# Designing a nanobody against ribonuclease VapC

Target, bacterial ribonuclease VapC: MIILDTNVVSALMAGGREPAVIDWLDALPRPSVWTTAITVLEVEFGLESMSAGRRHDLRRAAFGRLLKEILENRVLSFDAAAGRETAQLMAQRRRAGKPVDLRDAMIAGIARATRGTLATRNSRHFEASGIRIVNPWRGA

Starting nanobody, numbered sequentially: QVQLVESGGALVQPGGSLRLSCAASGFTSPISAMRWYRQAPGKEREWVAGMYVLISSISYEDSVKGRFTISRDDARNTVYLQMNSLKPEDTAVYYCNVYSGRNYWGQGTQVTVSS

The two are predicted to dock like this:
């Protein structure tokens, strides 16, 4: 199970400006590729914040096709198990005197609850979260 | 066998327009991406425009944005690059690139923008 973070989804929606991300994704088995409800929230918020127009319409269409055609609606929910993992991660970071980003903690909590690997550009944000991380921009 | 054939390269004056074509044939696996690259004399090959076919997402290198348009004819399995407001800096060999399980490259078509 590979879980796409918001920055990976955004790169795919940007028409392959970074071809390595597209090529990396297409080398994976499709059933293994997921995203999260938190990423859906972040992308939809970005779309709702855009001015009406062609650019908005194209990005919304790209997101819709990504969800339907690539992910086949494989979107992980933020459920009670994810909530418990998220609370543990947030408490650990607070005790360590580190900043707590709720959305990052929720994504990491989902990944822990499902034993998934997180694909992200921001691997440092998820260090010490006890999850496997891959960065599509760095290859291998 | 997979073939990519670029065409449409020519000599044009600054401010002119060209339309490049890349006819793709022999693919047995789905095409996921179609791209244009260019290589100027003495420079490395650079990405110009791309399409993630599976989600119809398109992007452009900043220096060509607003001047170049990538498009696709699904029925003919052909990708185009419409190049408007051409500048001498656009002089290069233009290459078609297709990803279908691996990268495939055409042989290129020469575009020269000169007075």
């Amino acid at each position: 199970m590979i879980i796409l973070d918001t920055n990976v989804v955004s790169a795919l929606m940007a028409g392959g400006r970074e071809p390595a991300v597209i090529d990396w994704l297409d080398a994976l088995p499709r059933p293994s590729v997921w995203t999260t409800a938190i990423t859906v929230l972040e992308v939809e918020f970005g779309l709702e914040s855009m001015s009406a127009g062609r650019r908005h319409d194209l990005r919304r269409a790209a997101f819709g096709r990504l969800l339907k055609e690539i992910l086949e609606n494989r979107v992980l929910s933020f459920d009670a198990a994810a909530g418990r993992e998220t609370a543990q991660l947030m408490a650990q970071r607070r005790r360590a005197g580190k900043p707590v980003d709720l959305r990052d903690a929720m994504i990491a909590g989902i990944a822990r609850a499902t034993r998934g690997t997180l694909a992200t550009r921001n691997s440092r944000h998820f260090e010490a979260s006890g999850i496997r991380i891959v960065n599509p921009w760095r290859g291998a | 066998q997979v073939q990519l054939v670029e065409s449409g390269g020519a000599l044009v004056q600054p401010g002119g327009s060209l339309r490049l074509s890349c006819a793709a044939s022999g693919f047995t696996s789905p095409i996921s991406a179609m791209r244009w690259y260019r290589q100027a004399p003495g420079k490395e090959r650079e990405w110009v425009a791309g399409m993630y076919v599976l989600i119809s997402s398109i992007s452009y290198e900043d220096s060509v944005k607003g001047r170049f348009t990538i498009s696709r004819d699904d029925a003919r399995n052909t990708v185009y690059l419409q190049m408007n407001s051409l500048k001498p800096e656009d002089t290069a060999v233009y290459y078609c690139n297709v990803y279908s399980g691996r990268n495939y490259w055409g042989q290129g078509t020469q575009v020269t923008v000169s007075s």

All structures and binding effects here are computed, not measured.

## 1. P30R/Y99W

Binder Pro30 has no steady contact, while Tyr99 packs against target Asp23 and Asp26. Does this variant improve on the starting design?

Prediction: Yes, and it becomes the current lead. Arg30 forms a salt bridge with target Asp26, despite the like-charged target Arg30 nearby. Trp99 keeps the packing and adds a hydrogen bond to the same aspartate. Both plausibly suit this acidic patch.

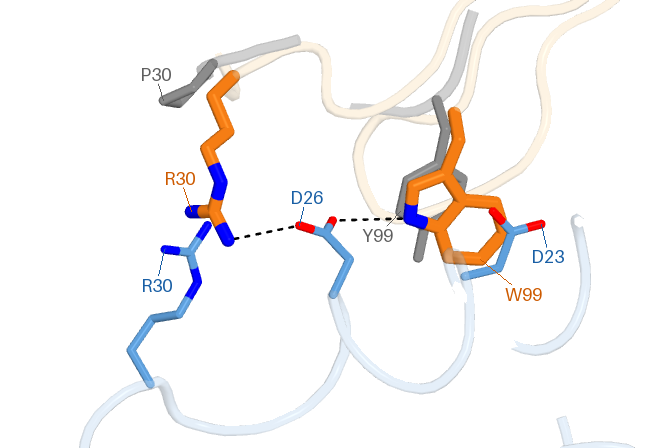
P30R/Y99W beside target Asp23, Asp26 and Arg30, with old side chains gray, new ones orange and target residues blue. In every panel, a dashed line is a polar contact in that particular model; the text goes by what most predictions agree on, which may be fewer bonds.

## 2. Y52N/S56N/S57A

Binder Tyr52 packs on target Leu12, Gly15 and Ile22. Ser56 grazes target Arg65, and Ser57 hydrogen-bonds to the target backbone at Met13 and Gly15. Keep, cut or indifferent?

Prediction: Keep; binding improves, making this the current lead. Asn52 hydrogen-bonds to target Leu12's backbone, Ala57 packs on target Met13, and Asn56 stays peripheral. The pose shifts, perhaps because the smaller residues at 52 and 57 let CDR2 settle differently.

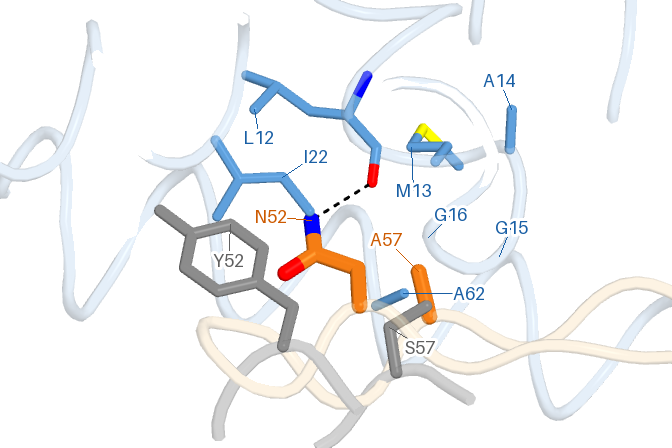
Y52N and S57A near target Leu12, Met13, Gly15 and Ile22.

## 3. R35S/S59T

Binder Arg35 hydrogen-bonds to target Gly16's backbone, and Ser59 brushes target Ala14 and Gly15. Is this variant a weaker or stronger partner?

Prediction: Apparently neither, so the lead stands. Ser35 loses its hydrogen bond, while Thr59 gains one to target Ala14's backbone and packs closer. The effects may cancel.

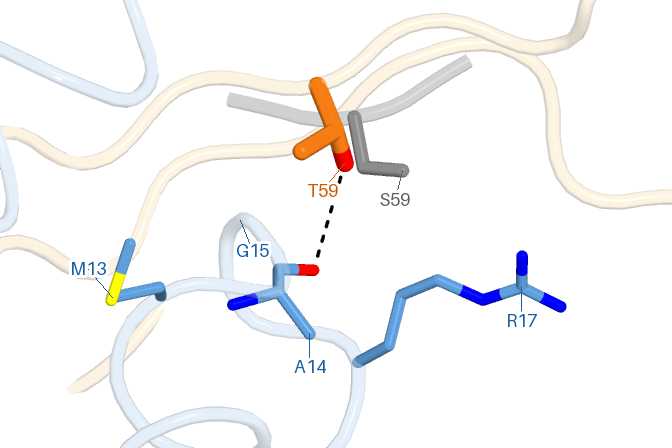
S59T beside target Ala14 and Gly15.

## 4. S32T/N52Y/W99Y

Binder Ser32 and Trp99 hydrogen-bond to target Asp23, and Asn52 to target Leu12's backbone. Is this an improvement?

Prediction: No, a step backward. The pose shifts, Thr32 turns to target Asp26, and both tyrosines regain roughly their starting contacts. Losing the backbone hydrogen bonds from binder Arg35, Met51 and Asn52 may explain the drop.

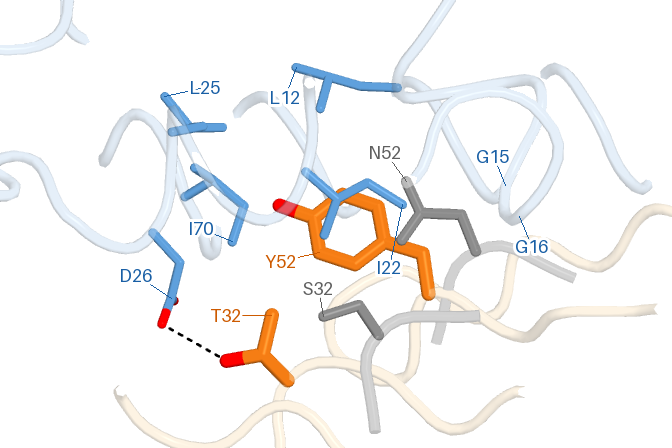
N52Y and S32T near target Leu12, Ile22 and Asp26.

## 5. I55V/S59Y

Binder Ile55 packs against target Leu12 and Leu66; Ser59 has only glancing contacts. What is the call?

Prediction: Cut; binding worsens sharply. The shorter Val55 no longer reaches target Leu12, while Tyr59 contacts target Arg17 and Arg55. Poorer hydrophobic filling may be responsible, though the tyrosine could contribute.

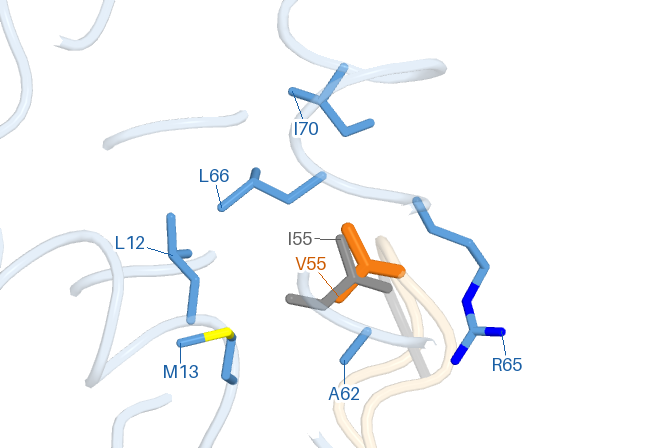
I55V among target Leu12, Leu66 and Ile70.

## 6. S32I/A57Q

Binder Ser32 touches target Ile22 and hydrogen-bonds to Asp23; Ala57 rests on target Met13. Weaker or stronger?

Prediction: Much weaker, it appears, with no reliable binding pose. Isoleucine cannot supply serine's hydrogen bond, and glutamine may be too long for alanine's space.

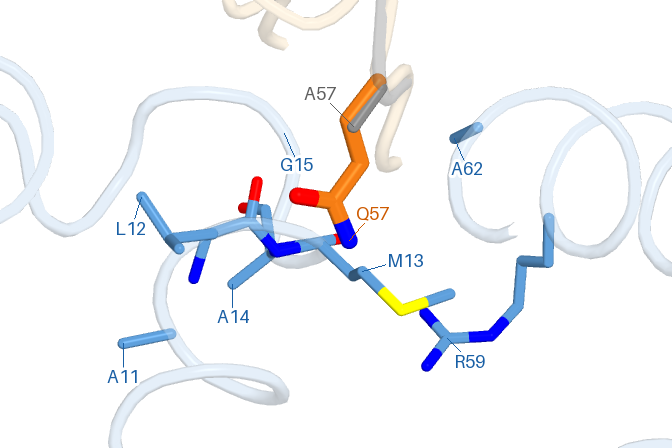
A57Q overlaid on the lead's pose, near target Met13 and Ala14.

## 7. G50L/I55Q

Binder Gly50 lies lightly against target Gly15, and Ile55 contacts target Leu12 and Leu66. Does this beat the current lead?

Prediction: No, it falls far behind and cannot be placed with confidence. Leu50 may crowd the target loop, while Gln55 would bring a polar amide into hydrophobic surroundings.

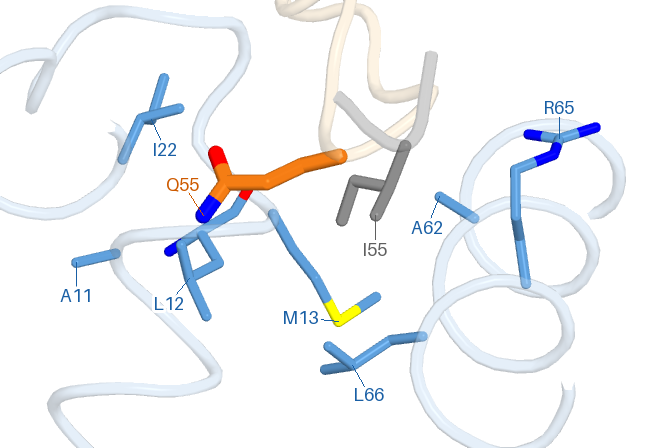
I55Q overlaid on the lead's pose, near target Leu12 and Leu66.

## 8. G50D/N52T

Binder Gly50 skims target Gly15, while Asn52 bonds to target Leu12's backbone and packs on Ile22. Keep, cut or indifferent?

Prediction: Cut; binding is far worse. Asp50 gains a hydrogen bond to target Gly16's backbone, but Thr52 makes none to target Leu12, and binder Met51 loses its backbone bond to target Gly15. The new bond probably cannot repay those losses and the cost of partly burying a charge.

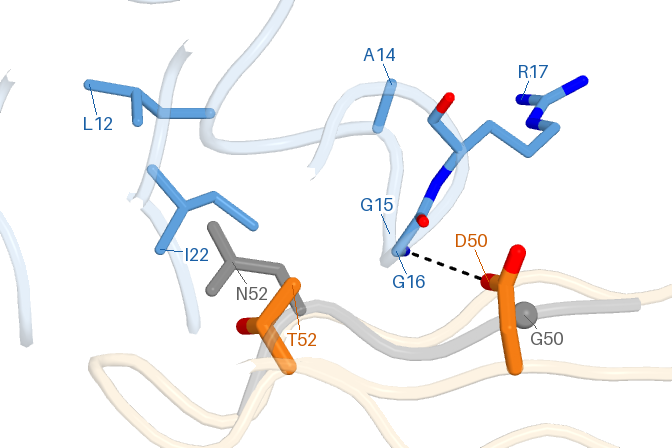
G50D/N52T near target Leu12, Gly15 and Gly16.

## 9. I55N/S59L

Binder Ile55 sits against target Leu12 and Leu66, and Ser59 just reaches target Ala14 and Gly15. Is the variant weaker or stronger?

Prediction: Far weaker, it seems, and its pose is uncertain. As with glutamine, a polar residue at 55 probably suits the leucines poorly. Leu59's share is unknown.

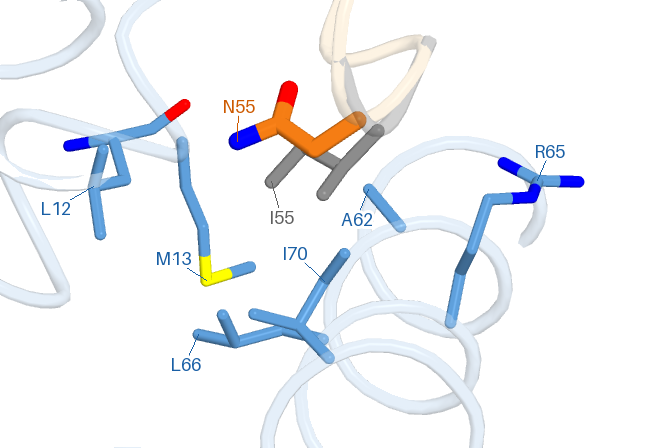
I55N overlaid on the lead's pose, near target Leu12, Leu66 and Ile70.

## 10. R30Y/S32I/I58S

Binder Arg30 pairs with target Asp26, Ser32 bonds to target Asp23, and Ile58 grazes target Met13, Gly15 and Leu58. Is this an improvement?

Prediction: No, a large step backward, without a dependable pose. Removing two polar partners of the acidic patch is a plausible cause.

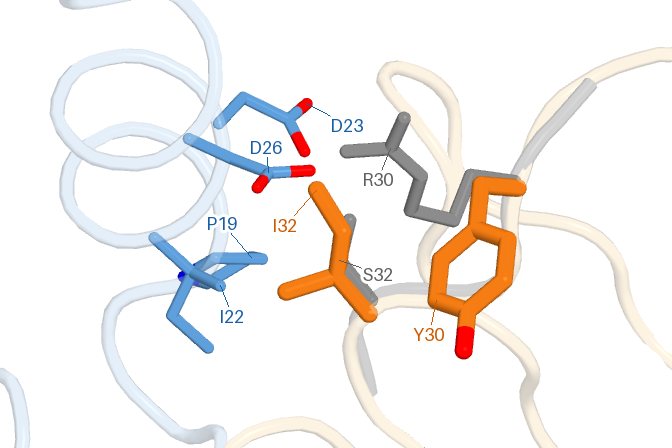
R30Y and S32I overlaid on the lead's pose, near target Asp23 and Asp26.

## 11. G50T/S59Y/G101M

These binder positions make only light contact: Gly50 with target Gly15, Ser59 with target Ala14 and Gly15, and Gly101 with target Asp23. What is the call?

Prediction: Cut; binding worsens greatly, and no convincing pose emerges. Light contact need not mean spare room, and added bulk beside the target loop may obstruct docking.

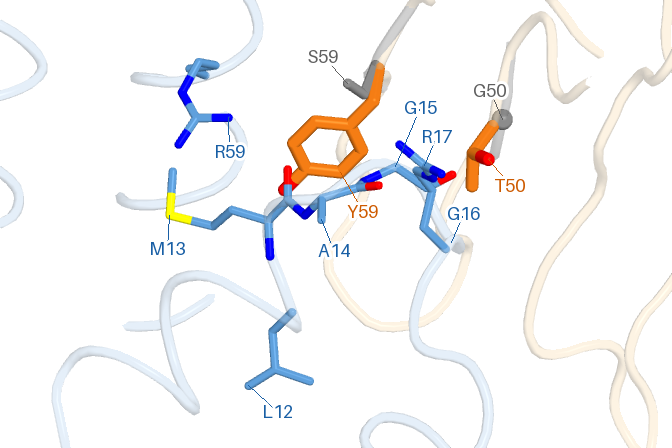
G50T and S59Y overlaid on the lead's pose, near target Ala14, Gly15 and Gly16.

## 12. S59M/G101Q

Binder Ser59 brushes target Ala14 and Gly15, and Gly101 brushes target Asp23. Weaker or stronger?

Prediction: Stronger, it appears, and this becomes the current lead. Met59 packs on target Ala14, while Gln101 remains marginal. Binder Asn56 gains a backbone hydrogen bond to target Arg65, and Tyr60 packs on target Leu58. Flexible methionine may fit where bulkier tyrosine does not, though neither mutation is tested alone.

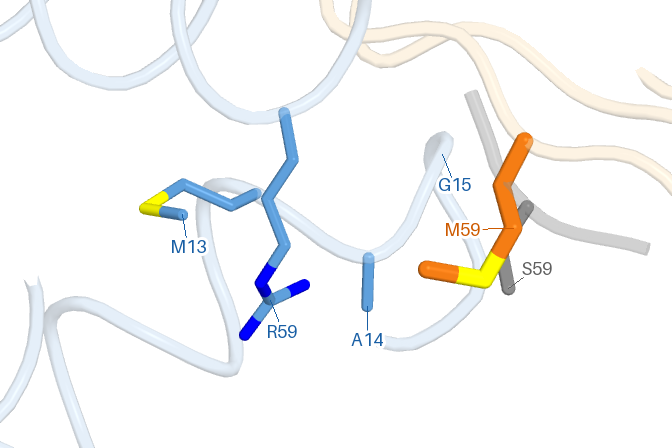
S59M beside target Ala14 and Gly15.

## 13. G50Y/N52Y

Binder Gly50 borders target Gly15; Asn52 contacts target Leu12's backbone and Ile22. Does this improve on the current lead?

Prediction: No, it is far worse, with no trustworthy pose. Tyr52 is accommodated in earlier designs, so crowding by Tyr50 is the likelier problem.

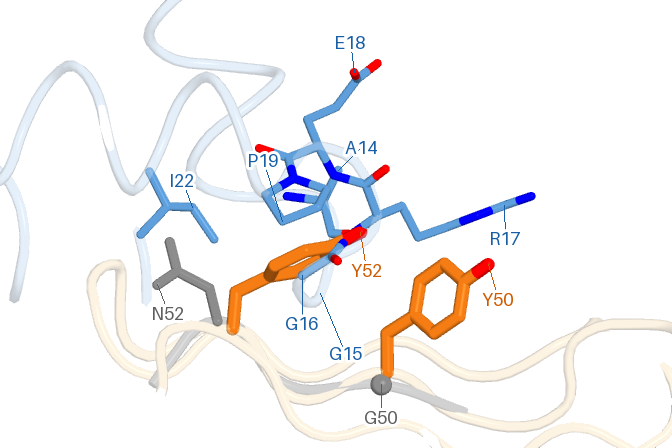
G50Y/N52Y overlaid on the lead's pose, near target Gly15, Gly16 and Ile22.

## 14. I55L/I58Y

Binder Ile55 now packs on target Leu12, Ala62, Leu66 and Ile70, with a backbone hydrogen bond to Arg65. Binder Ile58 packs on target Leu58. Keep, cut or indifferent?

Prediction: Cut; binding worsens. Leu55 retains most of the packing but loses target Ala62 and Arg65, and Tyr58 only grazes the target. Shape seems to matter alongside hydrophobicity.

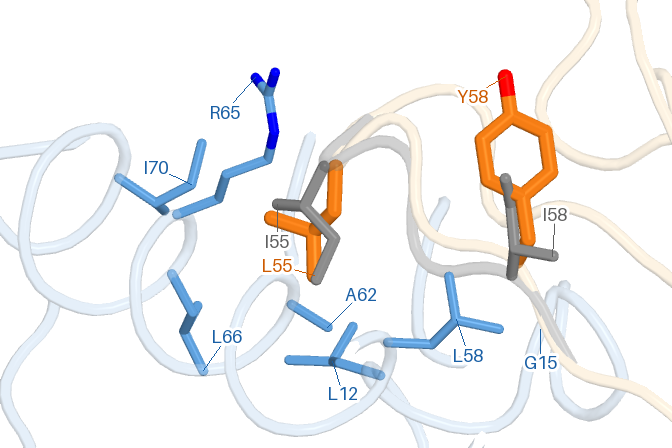
I55L/I58Y near target Leu12, Leu58, Ala62 and Leu66.

## 15. R35K/G50F

Binder Arg35 bonds to target Gly16's backbone, and Gly50 skims target Gly15. Is this a weaker or stronger partner?

Prediction: Much weaker, apparently, and the pose is unresolved. Since an earlier variant tolerates serine at 35, suspicion falls on the bulky Phe50.

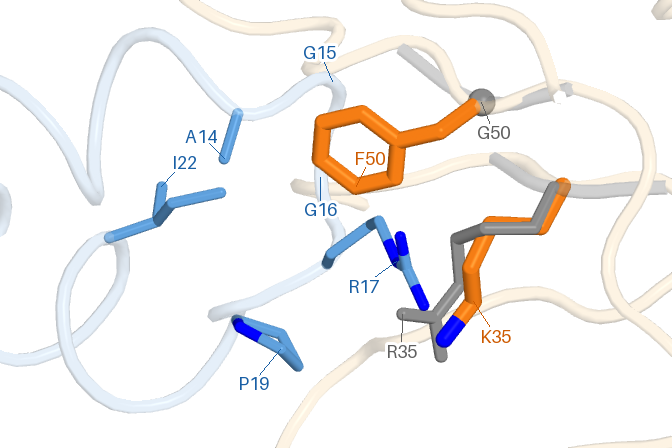
R35K/G50F overlaid on the lead's pose, near target Gly15, Gly16 and Arg17.

## 16. S32G/M51L/I58L

Binder Ser32 contacts target Ile22 and Asp23, Met51 shares a backbone hydrogen bond with target Gly15, and Ile58 packs on target Leu58. Is this an improvement?

Prediction: No, a major step backward. Both new leucines preserve the old contacts, while Gly32 loses the hydrogen bond to target Asp23 and most of its packing. That may contribute, but the contacts do not fully explain so large a drop.

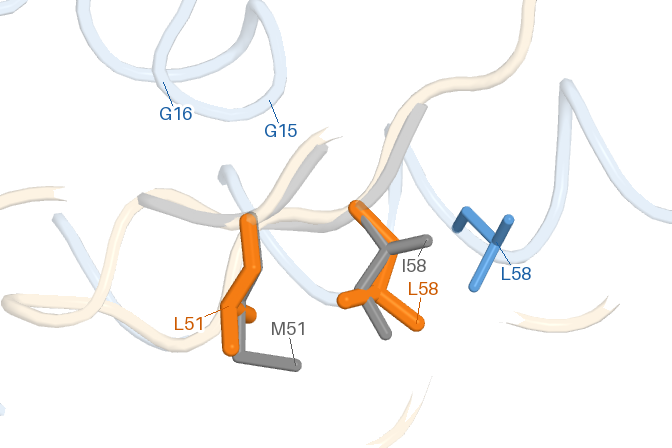
M51L and I58L near target Gly15, Gly16 and Leu58.

## 17. R30K/L54H/N56E

Binder Arg30 pairs with target Asp26, Leu54 packs on target Ile22, Leu25 and Ile70, and Asn56's backbone bonds to target Arg65. What is the call?

Prediction: Cut; binding worsens. Lys30 makes no steady contact, His54 retains only target Ile22, and Glu56 keeps the backbone bond. The lost salt bridge and thinner packing probably both count.

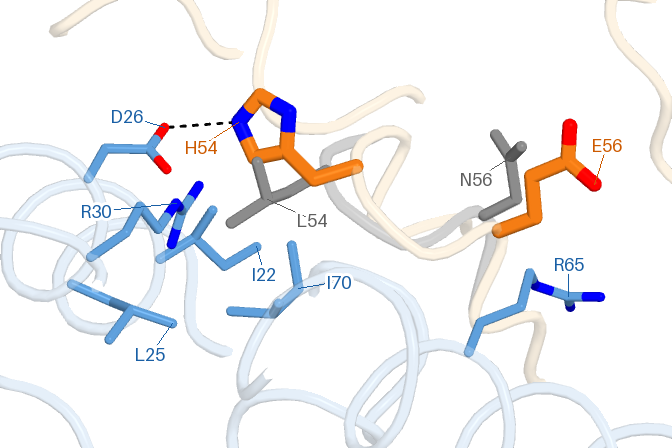
L54H and N56E near target Ile22, Leu25, Arg65 and Ile70.

## What this target wants

The best design is variant 12, carrying P30R/Y52N/S56N/S57A/S59M/Y99W/G101Q. It is predicted to bind far better than the start, with a confidently modelled interface.

Final sequence: QVQLVESGGALVQPGGSLRLSCAASGFTSRISAMRWYRQAPGKEREWVAGMNVLINAIMYEDSVKGRFTISRDDARNTVYLQMNSLKPEDTAVYYCNVWSQRNYWGQGTQVTVSS

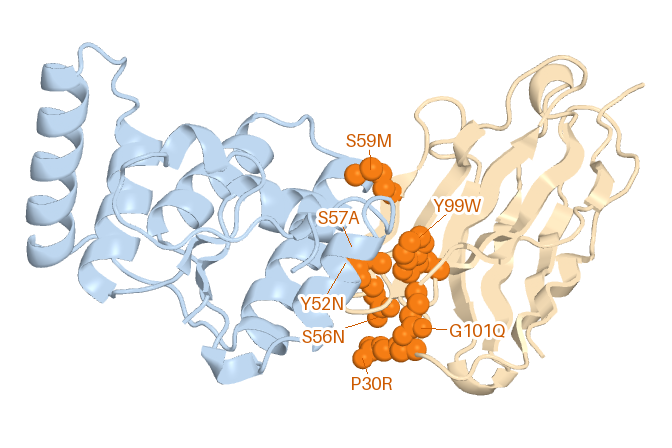
The final complex, with the target pale blue, the binder pale orange and side chains changed from the start as orange spheres.

Every variant combines mutations, so individual preferences are inferences. The predictions favor aliphatic binder residues Leu54, Ile55 and Ile58 against the hydrophobic surface formed by target Leu12, Ile22, Leu25, Leu58, Leu66 and Ile70. At target Asp23 and Asp26, they favor a salt bridge from binder Arg30 and hydrogen bonds from Ser32 and Trp99.

Along target Leu12 to Gly16, they favor a close fit: binder Gly50 with no side chain, Asn52 bonding to the target backbone, a small Ala57 and a flexible Met59. They argue against any side chain at binder position 50, polar or shorter residues at 55, tyrosine at 59, and replacing Ser32.